User: What is the target, and where does the binder sit on it?

Target sequence: MNKPEFDWGVEFQSYLDSLNEKDLAKFLAVIQRIEVSGIQDSIRKERVKRLEKDLYEIRAQTNEHWLRGCYFQLRGNQYYITHGFSKKSNQTPEKRNSTSKNDSQANHRIA

Starting nanobody (VHH): QVQLVETGGGLVQPGGSLRLSCTASGYSFIARGMNWVRQAPGKGLEWLSGINGNGSRIYYVDSVKGRFTISRDNAKNTLYLQMNSLQPDDTAVYFCARSDGWRPSEYSLDYWGQGTQVTVSS

Predicted starting complex, target first:
């Protein structure tokens, strides 16, 4: 049985290092779920979306953010995550008229 | 601010066992590979074993394969090395070290613990 195995370089590592504890734990849990359940099950369960030929997106979310990681198949059961980004998952504008601004913003692009 | 603290070293007879622990703080433990490295008296550093962030990939040098077992408990931010069938030439200071990325690394280790002494002697 060839379970998928994900790896990555400094770009995705820097993204993970920037995440708060809840987002990081969720993203890594989704990656692990994909490794356990396989790519095809993960596409059916919407943990993974095919973006184009040979390019895929890992999808996770928390209450605050949509978390994304783009990857491709490197060889066999080995997969490489090139980069990640976050977007706010709550589209409600400021629910209170408060000056406490949060600096969490998803402003990264897919290459 | 990254800290790695090894414990569990000591004196043991040949054929004995020890379990080393390395408690990590100051970073997201699960996001980085971890490694065990040793230094015998008067010798250089010898990388022994490594484990990636979620524990799905584990590596050993041949000299310890089958005798040593690396593991991690990400809920406790702790790395372990179970050492069985210890021999006098396993006598060394044992260090845990953090990889600069997800995979364990023989070459790119960015933070180290203080080390714990293991002595195998009658």
């Amino acid at each position: 049985m060839n379970k998928p195995e994900f790896d990555w370089g400094v770009e995705f590592q820097s993204y993970l290092d920037s995440l708060n504890e809840k987002d990081l734990a969720k993203f890594l849990a989704v990656i692990q779920r994909i490794e356990v359940s396989g790519i095809q099950d993960s596409i059916r369960k919407e943990r993974v979306k095919r973006l184009e030929k040979d390019l895929y997106e890992i999808r996770a979310q928390t209450n605050e953010h949509w978390l994304r990681g783009c990857y491709f198949q490197l060889r066999g059961n080995q997969y490489y995550i090139t980069h990640g980004f976050s977007k706010k998952s709550n589209q409600t504008p400021e629910k209170r008229n408060s000056t406490s601004k949060n600096d969490s913003q998803a402003n990264h692009r897919i290459a | 601010q990254v800290q790695l603290v090894e414990t569990g070293g000591g004196l043991v007879q040949p054929g004995g066992s020890l379990r080393l622990s390395c408690t990590a703080s100051g970073y997201s433990f699960i996001a980085r590979g971890m490694n065990w490295v040793r230094q015998a008296p008067g010798k250089g550093l010898e990388w022994l074993s490594g484990i990636n962030g979620n524990g799905s990939r584990i590596y050993y040098v041949d000299s310890v394969k089958g005798r040593f077992t690396i593991s991690r408990d990400n809920a406790k931010n702790t790395l372990y090395l179970q050492m069985n069938s210890l021999q006098p030439d396993d006598t060394a200071v044992y260090f845990c070290a953090r990889s600069d990325g997800w995979r364990p690394s023989e070459y790119s280790l960015d933070y180290w613990g203080q080390g714990t002494q293991v002595t195998v002697s009658s």

Model: The target is a RelE/StbE family addiction module toxin from Lactobacillales. The site spans a strand (E5 to D7), loop residues including W8 and G9, and helical residues including V10, Q13, D17, L24, L28, Q32 and E35. Numbering is sequential along each chain, with no antibody scheme. All structures and outcomes here are computed predictions, untested by experiment.

User: What does S56R do to the starting design?

Model: S56, in CDR2, only grazes the target's E35. Predicted binding is essentially unchanged, so the start remains the running best. The arginine lies against target Q32 and forms a salt bridge with E35, but these added contacts bring no clear benefit.

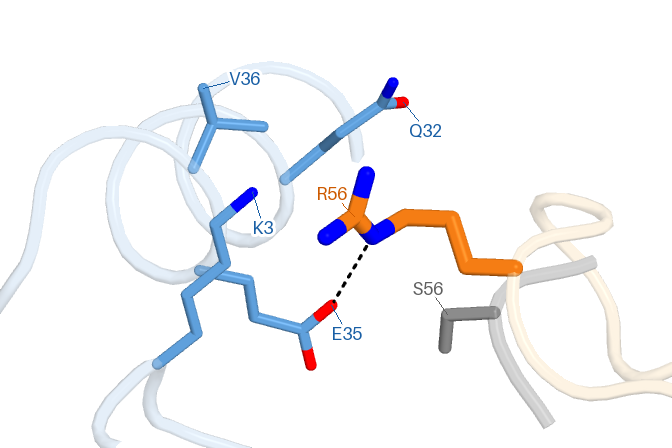
S56R is shown with the old side chain in gray, the new one in orange, and target K3, Q32, E35 and V36 in blue. Here and below, any dashes link polar atoms that lie close in one sampled model; only those that persist from model to model count as bonds in the text.

User: What about R32K together with S56Q?

Model: R32, in CDR1, rests against target Q13 and pairs with D17, while S56 brushes E35. This variant is predicted to diminish binding. It has no reliable modelled pose, and neither mutation can be blamed separately.

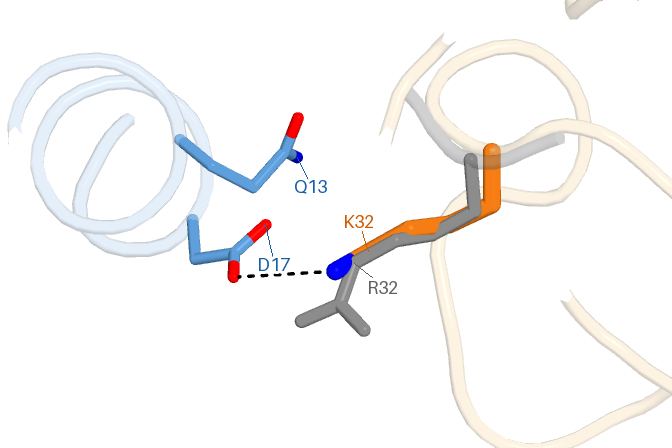
R32K is shown beside target Q13 and D17.

User: And G101L?

Model: G101, in CDR3, hardly reaches target Q13. Leucine is predicted to boost binding, and this variant becomes the running best. L101 settles against target G9, V10 and Q13, probably covering surface that glycine leaves bare. The binder's R57 also gains a hydrogen bond to the backbone of target F6.

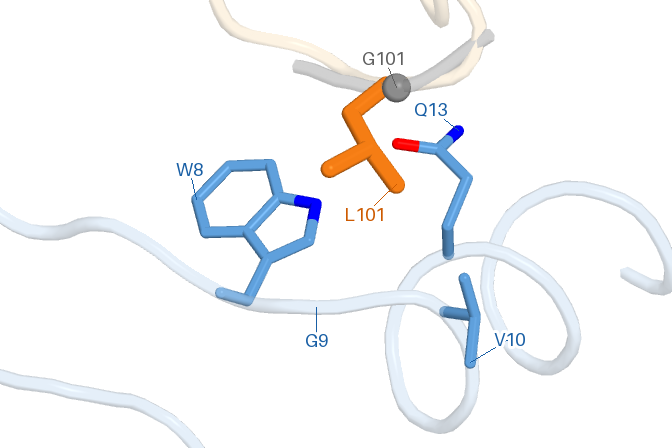
G101L is shown with target W8, G9, V10 and Q13.

User: How does L101Y fare?

Model: It replaces the leucine touching target G9, V10 and Q13, and is predicted to diminish binding sharply. No dependable pose emerges, though the large, rigid ring may simply not fit where leucine does.

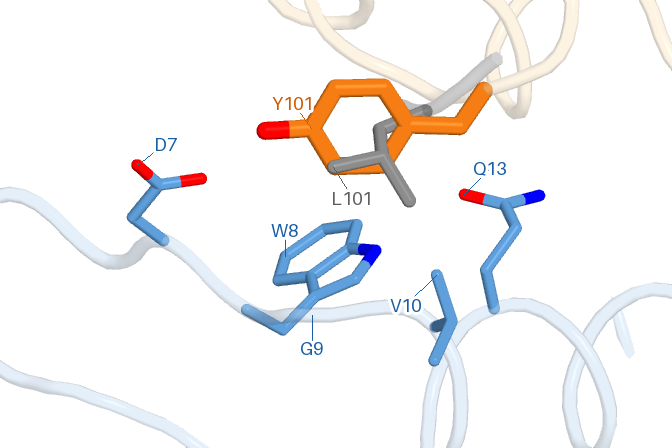
L101Y is shown near target D7 to V10 and Q13.

User: What happens with R103H?

Model: R103, in CDR3, lies against target D7 and forms a salt bridge with it. Histidine is predicted to diminish binding. It still touches D7 but loses the salt bridge, plausibly because it is shorter and mostly uncharged, and no hydrogen bond takes its place.

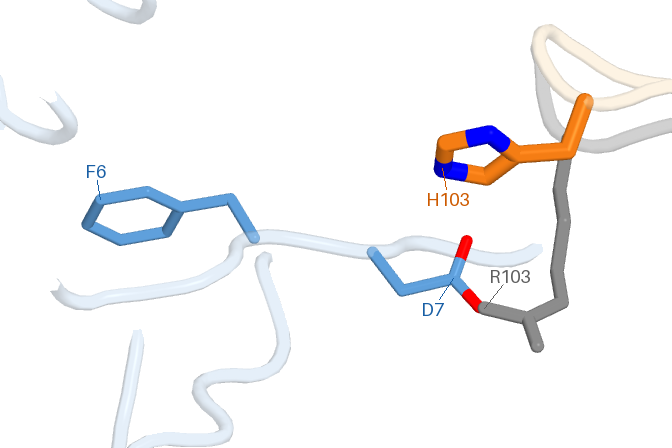
R103H is shown with target F6 and D7.

User: And W102I, next door?

Model: W102 contacts target W8 and L28, and its backbone hydrogen-bonds to Q13. The mutation is predicted to diminish binding greatly. Isoleucine keeps the same partners, so the contacts alone do not explain this. Tryptophan's broad ring may cover that hydrophobic patch more fully.

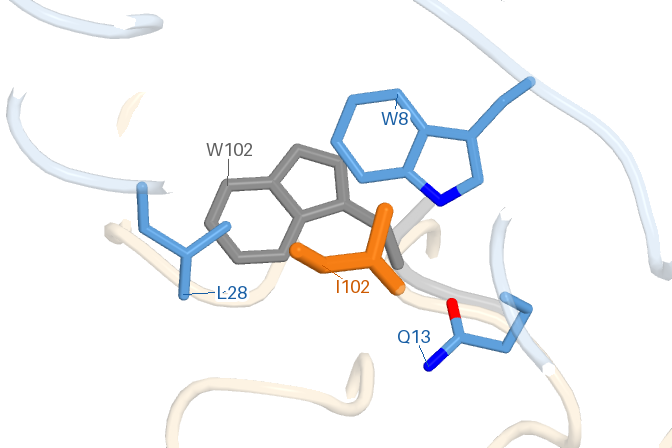
W102I is shown among target W8, Q13 and L28.

User: What does R32Q do?

Model: It removes the arginine that touches target Q13 and pairs with D17. This is predicted to diminish binding severely. The variant cannot be placed reliably on the target, but a shorter, neutral side chain may engage the acidic D17 poorly.

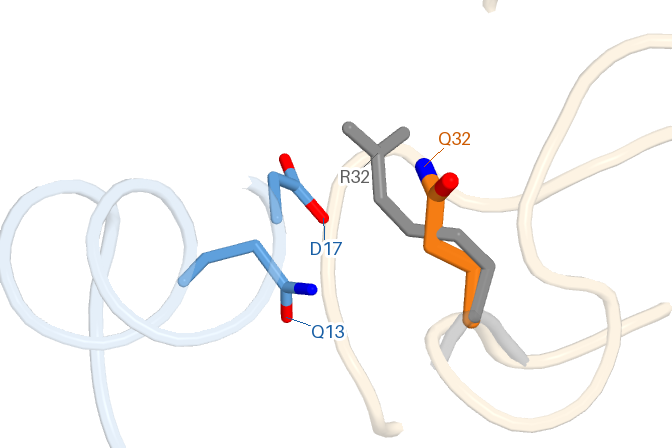
R32Q is shown with target Q13 and D17, with the variant laid onto the earlier design's pose.

User: What about R32Y instead?

Model: The same arginine contacts with target Q13 and D17 are at stake. Tyrosine is predicted to diminish binding, so R32 stays. The ring rests against both residues and its hydroxyl can account for a hydrogen bond to D17, which probably makes up only partly for the salt bridge.

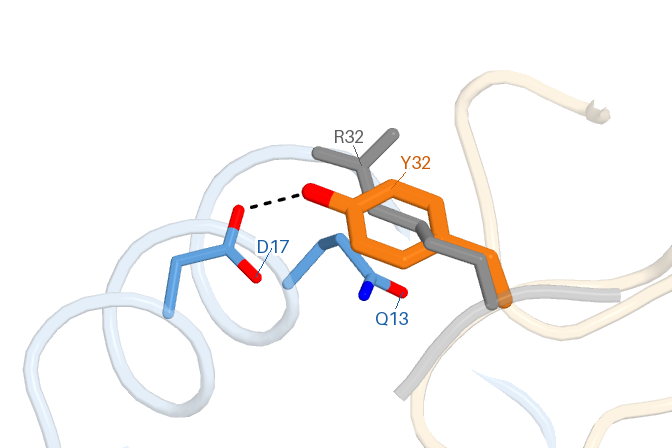
R32Y is shown beside target Q13 and D17.

User: How does N54D compare with the running best?

Model: N54, in CDR2, makes only glancing contact with target Q32. Aspartate here is predicted to diminish binding. Its own contact stays marginal, while the binder's R57 loses its hydrogen bond to the target's F6 backbone. Negative charge may be unwelcome at a site that includes the acidic E35.

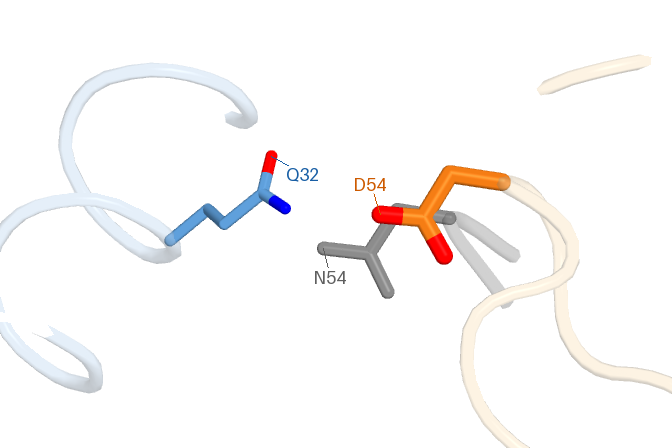
N54D is shown with target Q32.

User: What comes of combining I30V and L101Q?

Model: I30, in CDR1, sits against target L24 and L28, and L101 against G9, V10 and Q13. Together the mutations are predicted to diminish binding. The pose shifts, with V30 keeping only L28 and Q101 only G9. Reduced hydrophobic packing is a likely cause, though each mutation's share is unknown.

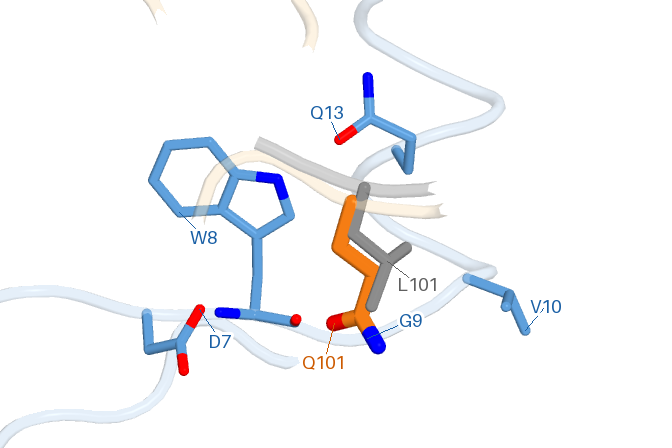
L101Q is shown near target D7 to V10 and Q13.

User: And D100H?

Model: D100, in CDR3, just brushes target Q13. The change is predicted to boost binding and joins G101L in the running best. H100 only skims target V10 and Q13, so direct contacts explain little. Shedding a negative charge near an acidic site may help.

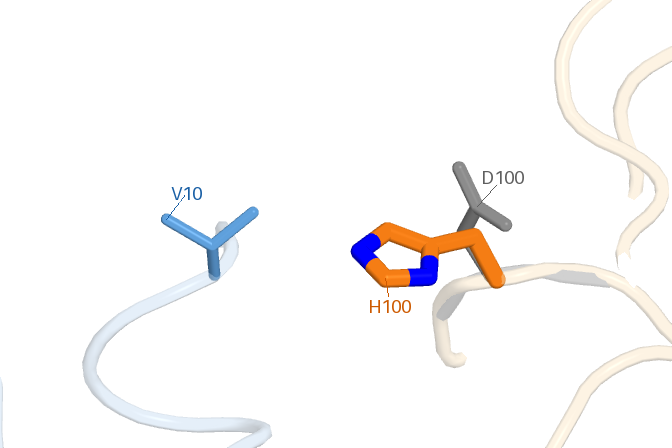
D100H is shown with target V10.

User: What is the effect of R103Y?

Model: R103 still lies against target D7 in a salt bridge. Tyrosine is predicted to diminish binding substantially. It contacts target F6 and D7 and hydrogen-bonds to the F6 backbone. As with histidine, a ring that touches D7 without a polar bond to it seems a poor trade.

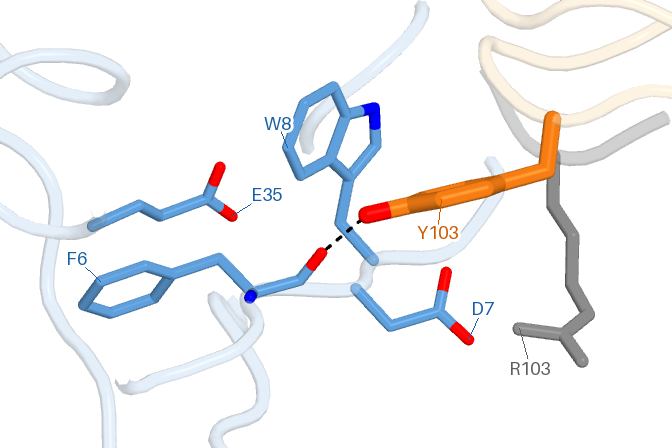
R103Y is shown with target F6, D7, W8 and E35.

User: How about S28K with R32Y?

Model: S28, in CDR1, scarcely meets target L24, while R32 touches Q13 and pairs with D17. The pair is predicted to boost binding, and both mutations enter the running best. K28 lies along target D17 and L24 and hydrogen-bonds to the backbones of D17 and L19. Y32 contacts Q13 and D17, hydrogen-bonding to the latter, while the binder's A31 loses touch with L24. Since R32Y alone is unfavorable in an earlier design, lysine's reach to the backbone carbonyls may drive the gain, but no variant isolates S28K.

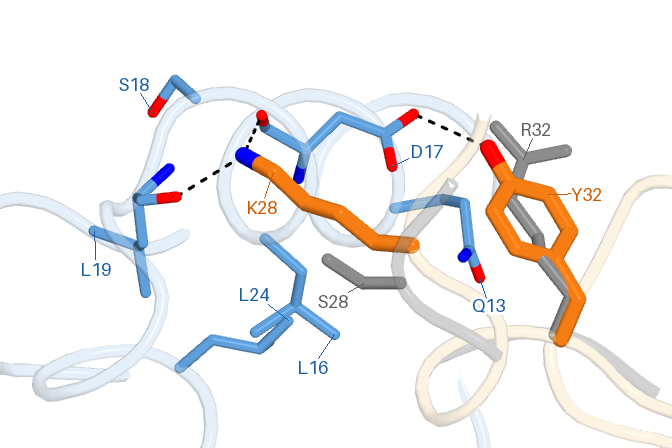
S28K and R32Y are shown with target Q13, L16 to L19 and L24.

User: What does R103T do?

Model: R103 holds its salt bridge with target D7 going in. Threonine is predicted to boost binding and is carried forward. It hydrogen-bonds to D7, and the binder's A31 regains contact with target L24. The position apparently needs no positive charge if a compact side chain keeps a polar bond to D7.

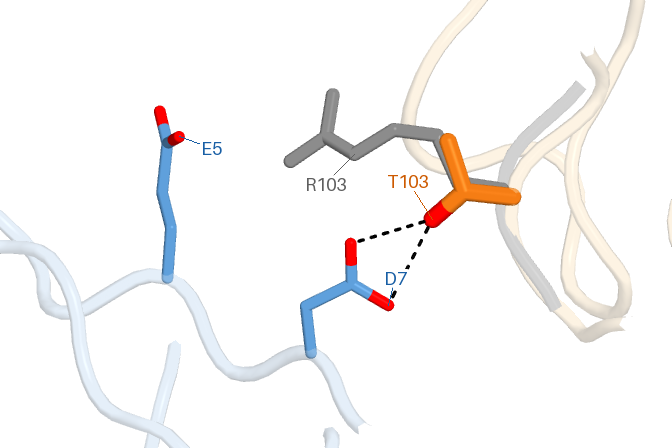
R103T is shown beside target E5 and D7.

User: And Y32K?

Model: Y32 rests on target Q13 and hydrogen-bonds to D17. Predicted binding stays about level, so the running best keeps tyrosine. Lysine forms a salt bridge with D17 but gives up Q13. The binder's K28 and I30 also lose their packing against target D17 and L24, respectively, so gains and losses may cancel.

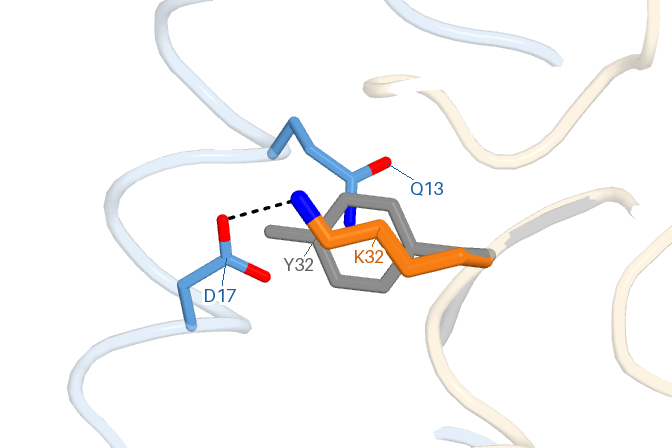
Y32K is shown with target Q13 and D17.

User: What about A31Y?

Model: A31, in CDR1, touches target L24 and hydrogen-bonds to Q13 through its own backbone. Tyrosine is predicted to diminish binding drastically. There is no trustworthy pose to inspect, but with the backbone so close to the target, a large ring probably lacks room.

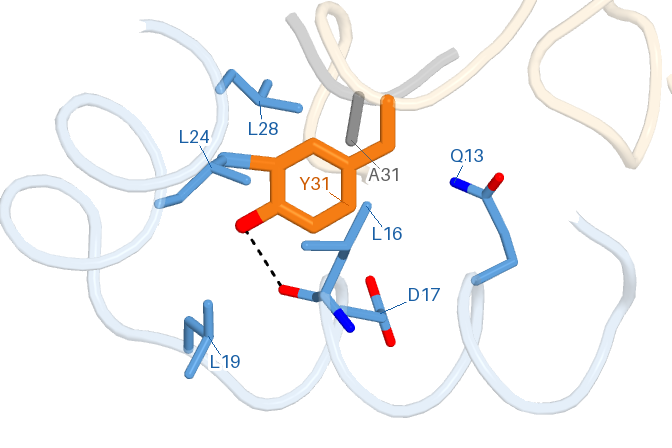
A31Y is shown among target Q13, L16, D17, L19, L24 and L28.

User: Which design is best overall?

Model: The one carrying S28K, R32Y, D100H, G101L and R103T, a combination predicted to boost binding greatly over the start.

Its sequence is: QVQLVETGGGLVQPGGSLRLSCTASGYKFIAYGMNWVRQAPGKGLEWLSGINGNGSRIYYVDSVKGRFTISRDNAKNTLYLQMNSLQPDDTAVYFCARSHLWTPSEYSLDYWGQGTQVTVSS

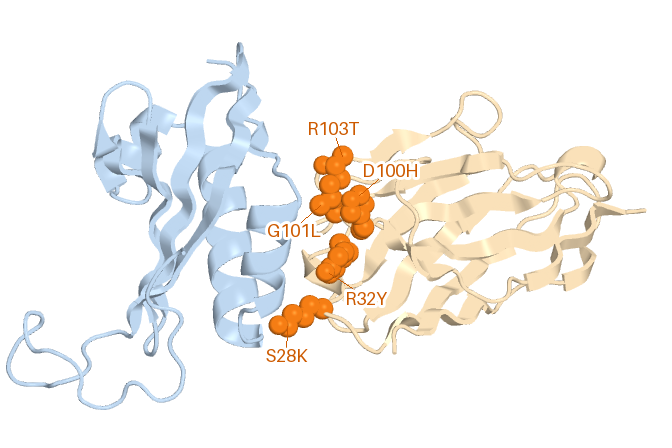
The whole final complex is shown with the target in pale blue, the binder in pale orange, and side chains that differ from the start as orange spheres.

User: So what does this target want from a binder?

Model: In this confidently modelled interface, CDR1 and CDR3 carry most of the contact. In CDR3, the predictions favor leucine at 101 against target G9, V10 and Q13, tryptophan at 102 over W8 and L28, and a small hydrogen-bonding side chain at 103 for D7.

In CDR1, they favor lysine at 28 reaching the target's D17 and L19 backbones, alongside tyrosine or lysine at 32 to engage D17. They also favor keeping hydrophobic I30 against target L24, A25 and L28, and a small residue at 31, whose backbone bonds to Q13. From CDR2, R57 bonds to the target's F6 backbone and pairs with E35, rather than E5 as at the start, though no variant tests it.

The predictions argue against aspartate at binder positions 54 and 100, tyrosine at 31 or 101, aromatic rings at 103, glutamine at 32, and trading W102 for the smaller isoleucine.